Mutating a nanobody against a zeta toxin domain-containing protein

The target was a zeta toxin domain-containing protein from Pseudomonas graminis, possibly one domain of it: MLVLYVYQNPERAWEFVQAREKVEGRNIPMHGFVNQYFAAREVVNRLKYEFGHAVTVDIFIKNHDGSTKSYHQNIQQIDTHIPETYDRASLERRLNSSRFE

The starting nanobody, numbered sequentially along its chain, was: QVQLVESGGGLVQAGGSLRLSCAASGRTLSDYIMGWFRQAPGKERESVAAILWSEGSTHYADSVKGRFTISRDNSKNTVYLQMNSLKPEDTAVYYCAAVLDFFLFVPSAIDYWGQGTQVTVSS

The two are predicted to dock like this:
Amino acid sequence: MLVLYVYQNPERAWEFVQAREKVEGRNIPMHGFVNQYFAAREVVNRLKYEFGHAVTVDIFIKNHDGSTKSYHQNIQQIDTHIPETYDRASLERRLNSSRFE
Amino acid sequence: QVQLVESGGGLVQAGGSLRLSCAASGRTLSDYIMGWFRQAPGKERESVAAILWSEGSTHYADSVKGRFTISRDNSKNTVYLQMNSLKPEDTAVYYCAAVLDFFLFVPSAIDYWGQGTQVTVSS
Repeated sequence: MLVLYVYQNPERAWEFVQAREKVEGRNIPMHGFVNQYFAAREVVNRLKYEFGHAVTVDIFIKNHDGSTKSYHQNIQQIDTHIPETYDRASLERRLNSSRFE
Repeated sequence: QVQLVESGGGLVQAGGSLRLSCAASGRTLSDYIMGWFRQAPGKERESVAAILWSEGSTHYADSVKGRFTISRDNSKNTVYLQMNSLKPEDTAVYYCAAVLDFFLFVPSAIDYWGQGTQVTVSS
């Protein structure tokens, strides 16, 4: 089973989600986005723990401009490649502080 | 809204080839991961191949590496899956899928699904 995880800085990714909402009309509230951000890492780690070699996890890490910074095949843990630097509260504060609504 | 329409499925003998197509309409997919999932009877839907549209980079499940090739045509807004050296184990309904390219390429995260196309590989 292939799992592909494409990582972008969550503040930058949130900008894309909001821009997509204006174009496509799809609505995702900030709390839902934050939940997806943390849930995705947890899902990947759980799948590797439960299924081991039956699951292949590949990751792309993007620069701010969307170009590829690095690519890693068949990783064991996300945190080895993308150390978690946010907790839920701090990420929510960052996403709120840059808005003019 | 994005609509995904698959074509190219059918019946083929083991060792044969098929080419699946997935035409996307409604918008340009430059910020999307696109690709293919498959589901055999009684099994969960699994990822087969993916392409990052903006970069053109491709990714494959181990079970299909070296046999399947995913590609895109920007002018037709279409993704292809060339399936070579087909095995009976490749028998499934194949689904085209799209998700924004900073999420997981897993069934629960997919933004858009096609209706599916049957591929049957006989021995």

All structures and binding changes here were predicted by computation, not measured.

The first variant carried F105→Y in the binder's CDR3, where F105 made a backbone hydrogen bond with target L4. The predicted effect on binding was neutral, so the starting design remained the incumbent, the best so far. Tyrosine kept the bond, which any ordinary backbone could supply, and added contact with L4 to no evident benefit.

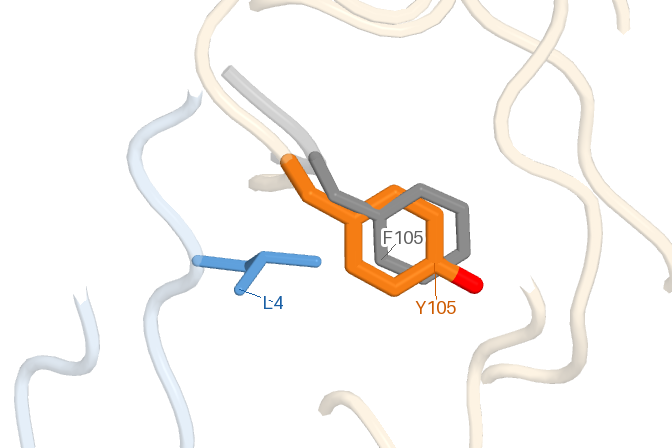
F105→Y beside target L4, with the old side chain gray, the new one orange and target residues blue. In every panel, a dashed line is a polar contact in that particular model; some don't hold up in repeat predictions, and the text doesn't count them.

D101→K/F102→S changed CDR3, where D101 formed a salt bridge with target K62 and F102 lay against target Q8, A13, F16 and V17. Bearing these mutations, the binder was predicted to bind less strongly. No reliable pose emerged. Charge repulsion from K62, loss of the ring's nonpolar surface, or both could have been responsible.

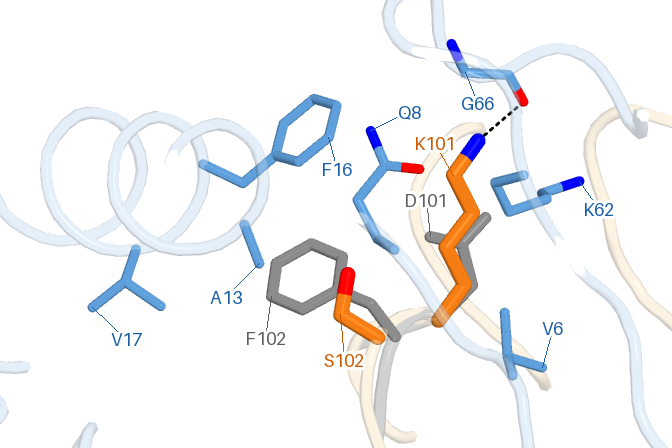
D101→K/F102→S with target A13, F16, V17 and K62.

I33→V/L100→G shortened a CDR1 residue touching target L4 and V6 and a CDR3 residue touching target R20. With both present, the binder's hold was expected to stay about the same, and neither was kept. Those contacts became faint, suggesting they mattered little, though binder D101 also switched its salt bridge from target K62 to R20.

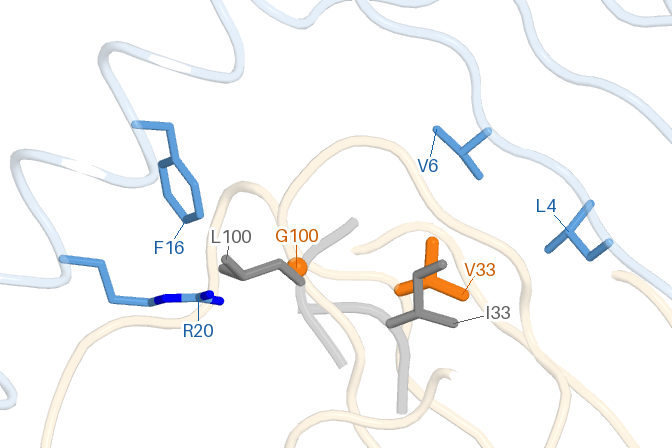
I33→V/L100→G with target L4, V6 and R20.

Y32→K/E55→L replaced hydrogen-bonding partners of target E24 (in CDR1) and target T68 (in CDR2). Versus the incumbent, this variant was predicted to be the weaker binder. Its placement was uncertain. Leucine's side chain cannot hydrogen-bond to T68, a plausible cost, but the lysine may have contributed.

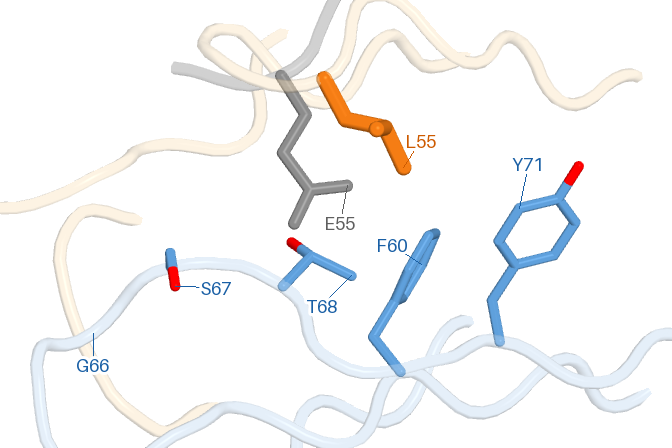
E55→L with target S67 and T68.

L52→W enlarged a CDR2 residue resting on target F60. The mutation was predicted to be detrimental to binding. The model found no dependable pose, perhaps because the bulky indole did not fit where leucine had.

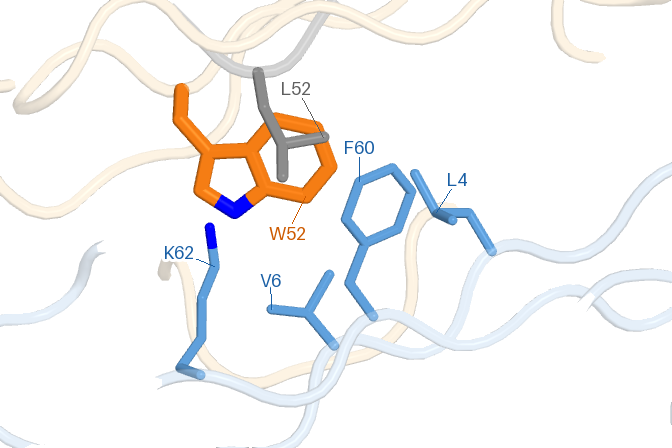
L52→W with target V6 and F60.

I33→P/A50→P/L52→R/F103→L touched all three CDRs. I33 had contacted target L4 and V6, A50 grazed L4, L52 met F60, and F103 lay on F33 and Q36. The computed verdict was unfavorable. Without a trustworthy pose the cause stayed open, though prolines can distort strands and arginine brought charge to a nonpolar contact.

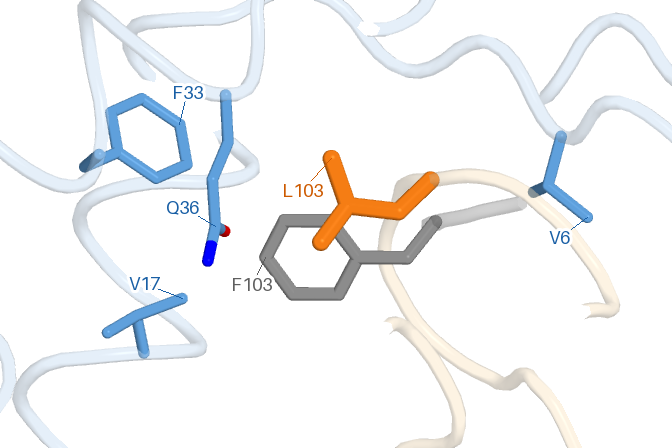
F103→L with target F33 and Q36.

I33→V/H59→N paired the earlier valine with a change in CDR2, where H59 touched target L4, F60 and Y71 and hydrogen-bonded to Y71. So mutated, the binder was predicted to bind more strongly and became the incumbent. V33 only brushed L4 and V6, while N59 kept the Y71 bond and added one to target D58. Since the valine had appeared in a neutral variant, the asparagine's amide was the likelier cause.

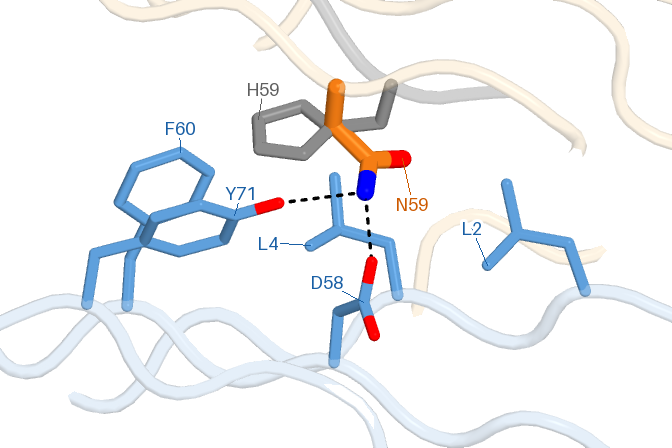
H59→N with target L4, D58, F60 and Y71.

D31→Y/S54→L altered a CDR1 residue touching target F16 and a CDR2 residue barely reaching target K62 and G66. With this pair, the hold was expected to tighten, and both were carried forward. Y31 stayed on F16, L54 settled against G66, and binder S57 gained a hydrogen bond to target T68. Either larger side chain may have helped by burying more nonpolar surface.

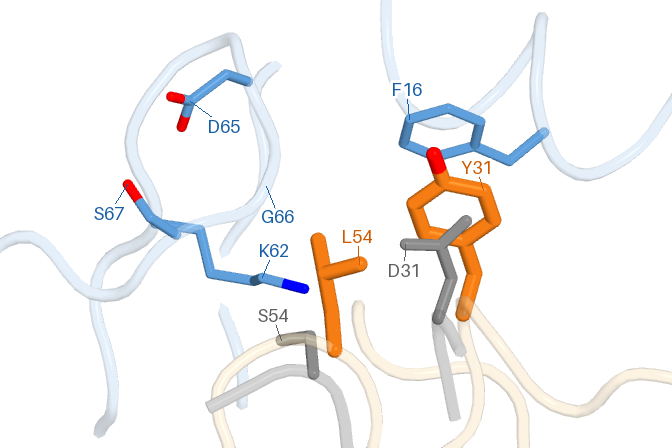
D31→Y/S54→L with target F16, K62 and G66.

N59→H/F102→I replaced the asparagine bonded to target D58 and Y71 and the ring now touching target Q8, A13, V17 and F33. Against the incumbent, this variant was predicted to be much the weaker binder. H59 lacked the D58 bond, I102 reached only A13 and F33, and binder S57 lost its bond to T68. This comparison alone could not apportion the damage.

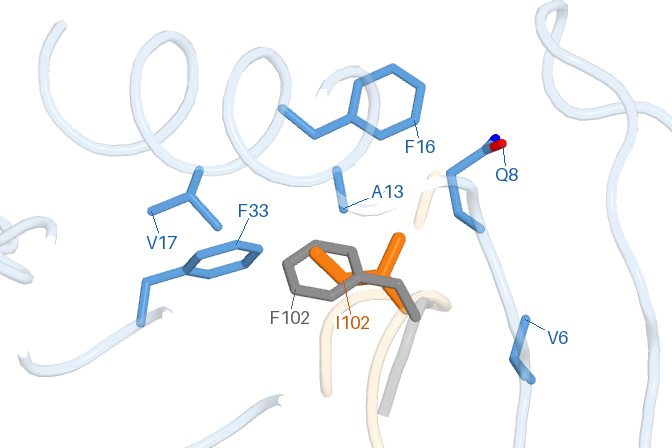
F102→I with target Q8, A13, V17 and F33.

T58→S/Y112→A trimmed a CDR2 residue skimming target F60 and Y71 and a CDR3 tyrosine that bonded to target E24 and leaned on R26. The pair was predicted to be neutral and was set aside. S58 remained marginal and A112 made no lasting contact, while binder Y32 lost its bond to E24 and N59 its bond to Y71. These interactions were apparently dispensable here.

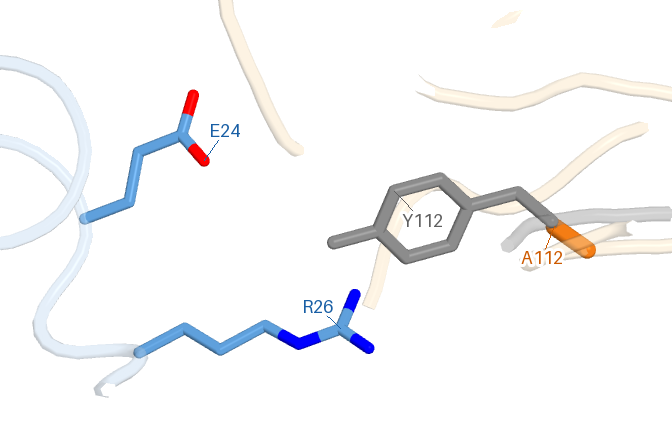
Y112→A with target E24 and R26.

R27→F changed a CDR1 arginine that had begun with a salt bridge to target E24 but now touched V23 and bonded to its backbone. The computed call was favorable, and this variant became the incumbent. F27 lay against E24. A ring covering the glutamate's aliphatic stem may have been worth more than a flexible arginine's hydrogen bond.

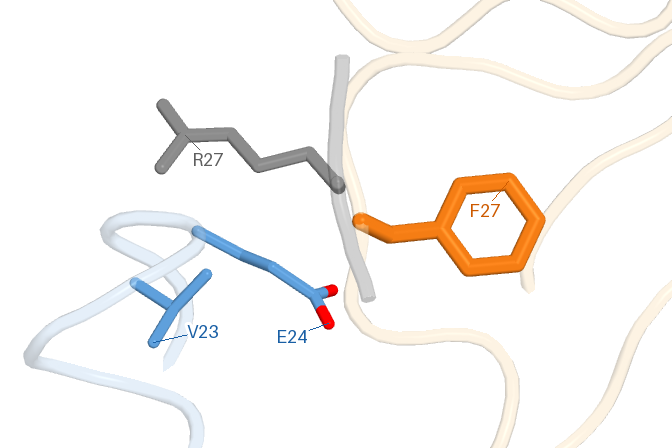
R27→F with target V23 and E24.

F103→R/L104→F/D111→A/Y112→K rewrote much of CDR3. F103 had met target V6 and Q36, L104 had sat among Y5, A40, V43 and V44, D111 had formed salt bridges with R20 and R26, and Y112 had contacted E24 and R26. The resulting binder was predicted to bind far less strongly. It had no credible pose. Crowding at 104 or added positive charge near the target's arginines were possible causes, neither tested alone.

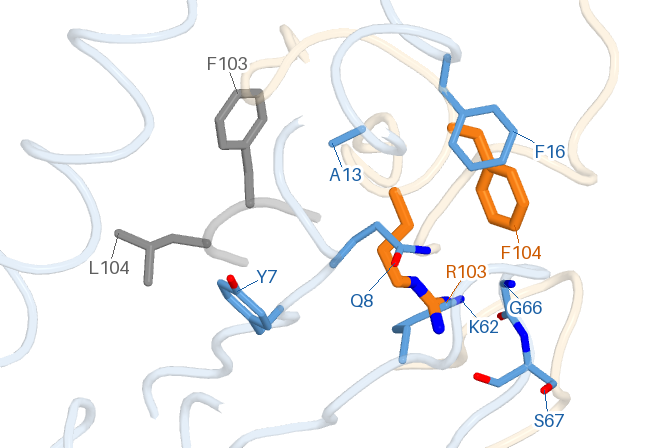
F103→R/L104→F, overlaid on the incumbent's pose, with target Y7, Q8, F16 and K62.

N59→H, by itself, replaced the asparagine that bonded to target D58 and Y71 and touched L4 and F60. With histidine present, the hold was expected to loosen greatly. H59 still touched L4 and Y71 but made neither bond, and binder L54 and S57 lost their contacts with target G66 and T68. The compact amide therefore seemed to seat CDR2 as a whole, and its loss could account for the earlier N59→H/F102→I result.

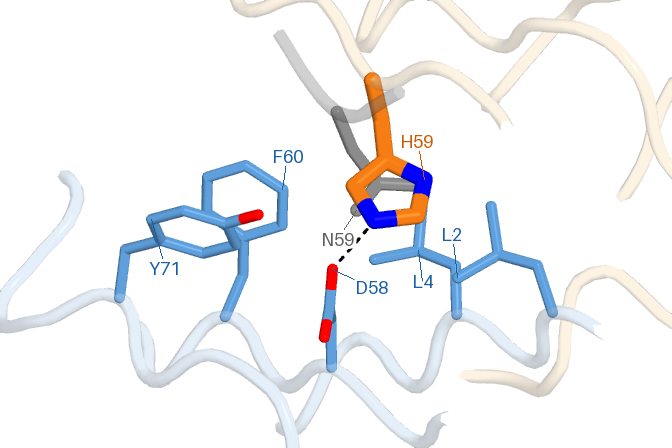
N59→H with target L4, D58, F60 and Y71.

L104→V shortened the CDR3 side chain lying among target Y5, A40, V43 and V44. Versus the incumbent, this was predicted to be an equally good binder, and it was not adopted. Valine retained only A40, so reaching deeper into this nonpolar patch appeared unnecessary.

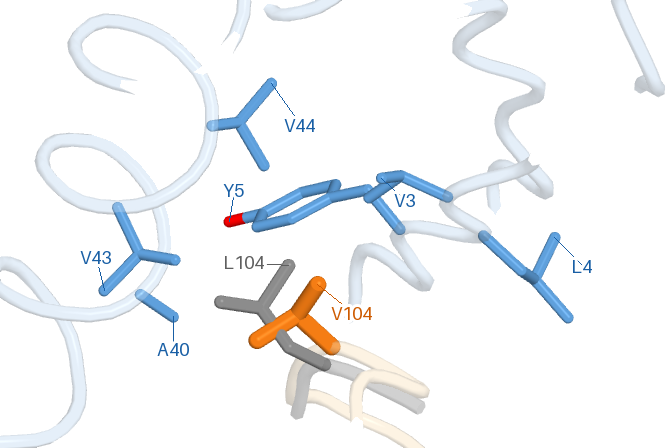
L104→V with target Y5, A40, V43 and V44.

E55→D/F102→I/L104→V/D111→W spanned CDR2 and CDR3. E55 had touched target S67 and bonded to T68, F102 had met A13, V17 and F33, L104 had occupied the patch around A40, and D111 had paired with R20 and R26. The combination was predicted to be beneficial and became the incumbent. D55 kept the T68 bonds, I102 touched Q8, A13 and F33, V104 touched Y5 and A40, and W111 traded the salt bridges for contact with R26 and I28. Binder F103 also reached target Y37. An indole against arginine and isoleucine is favorable chemistry, but no variant isolated its contribution.

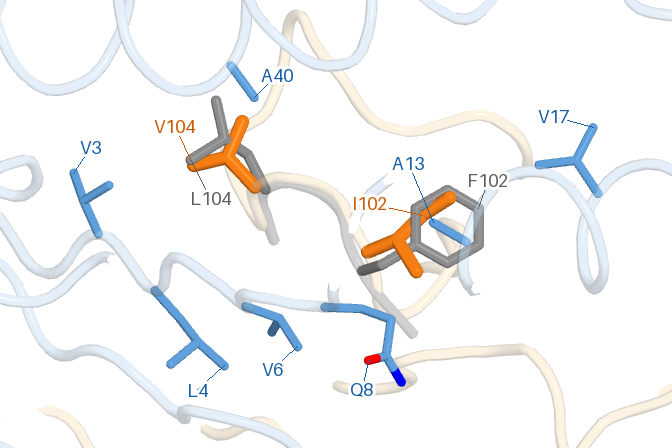
F102→I/L104→V with target Q8, A13, V17 and A40.

Y32→R/L52→I/W111→D/Y112→A again touched every CDR. Y32 had bonded to target E24, L52 had lain on V6 and F60, W111 had covered R26 and I28, and Y112 had only grazed E24 and R26. The computed verdict was strongly unfavorable. R32 and D111 formed salt bridges with E24 and R26 respectively, but I52 lost V6, the I28 contact vanished, and A112 held no steady contact. The charge pairs apparently failed to repay the lost packing.

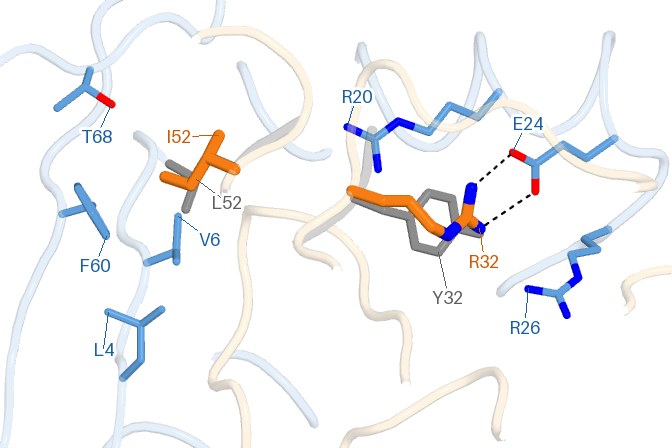
Y32→R/L52→I with target V6, E24 and F60.

L52→V/Y112→K changed the leucine on target V6 and F60 and the tyrosine at the fringe of target E24 and R26. Bearing both, the binder was predicted to bind far less strongly. No reliable pose was found. Valine may have been too short, or lysine may have been repelled by R26.

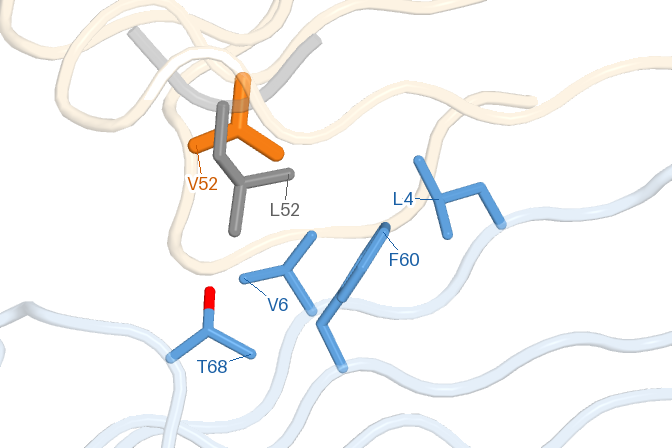
L52→V with target V6 and F60.

The best design overall carried R27→F/D31→Y/I33→V/S54→L/E55→D/H59→N/F102→I/L104→V/D111→W. It had a confidently modelled interface and was predicted to bind far better than the starting nanobody: QVQLVESGGGLVQAGGSLRLSCAASGFTLSYYVMGWFRQAPGKERESVAAILWLDGSTNYADSVKGRFTISRDNSKNTVYLQMNSLKPEDTAVYYCAAVLDIFVFVPSAIWYWGQGTQVTVSS

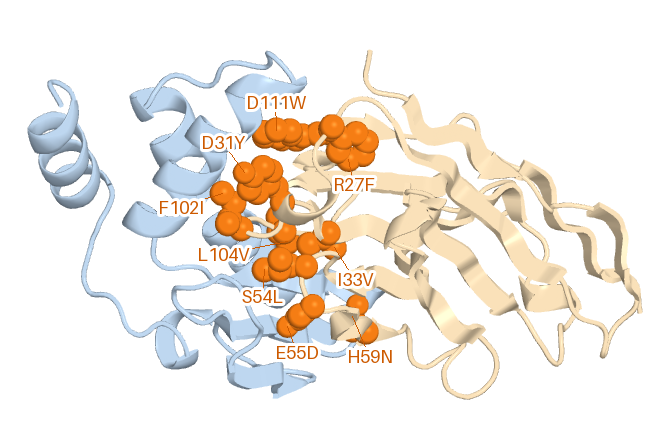
The final complex, with the target pale blue, the binder pale orange and the side chains that differ from the start as orange spheres.

For this target, the predictions favored a CDR3 whose backbone at 103 and 105 paired with target V6 and L4, and whose nonpolar side chains at 102 to 104 covered target A13, F33, Y37 and A40. Isoleucine sufficed at 102 and valine at 104. In CDR2, the clearest preference was for asparagine at 59, bonding to target D58. The best design also kept leucine at 52 against target V6 and F60, and acidic residues at 55 and 101 for target T68 and K62.

Aromatic side chains were favored at 27 against target E24 and, on evidence from combined mutations only, at 31 against F16 and at 111 against R26 and I28. Positions 33, 100 and 112 appeared to tolerate smaller residues.

The predictions argued against histidine at 59 and against replacing L52, since every variant that did so fared worse, although only tryptophan was tried alone. Every variant introducing lysine or arginine also fared worse, always alongside other mutations, so added positive charge deserved caution.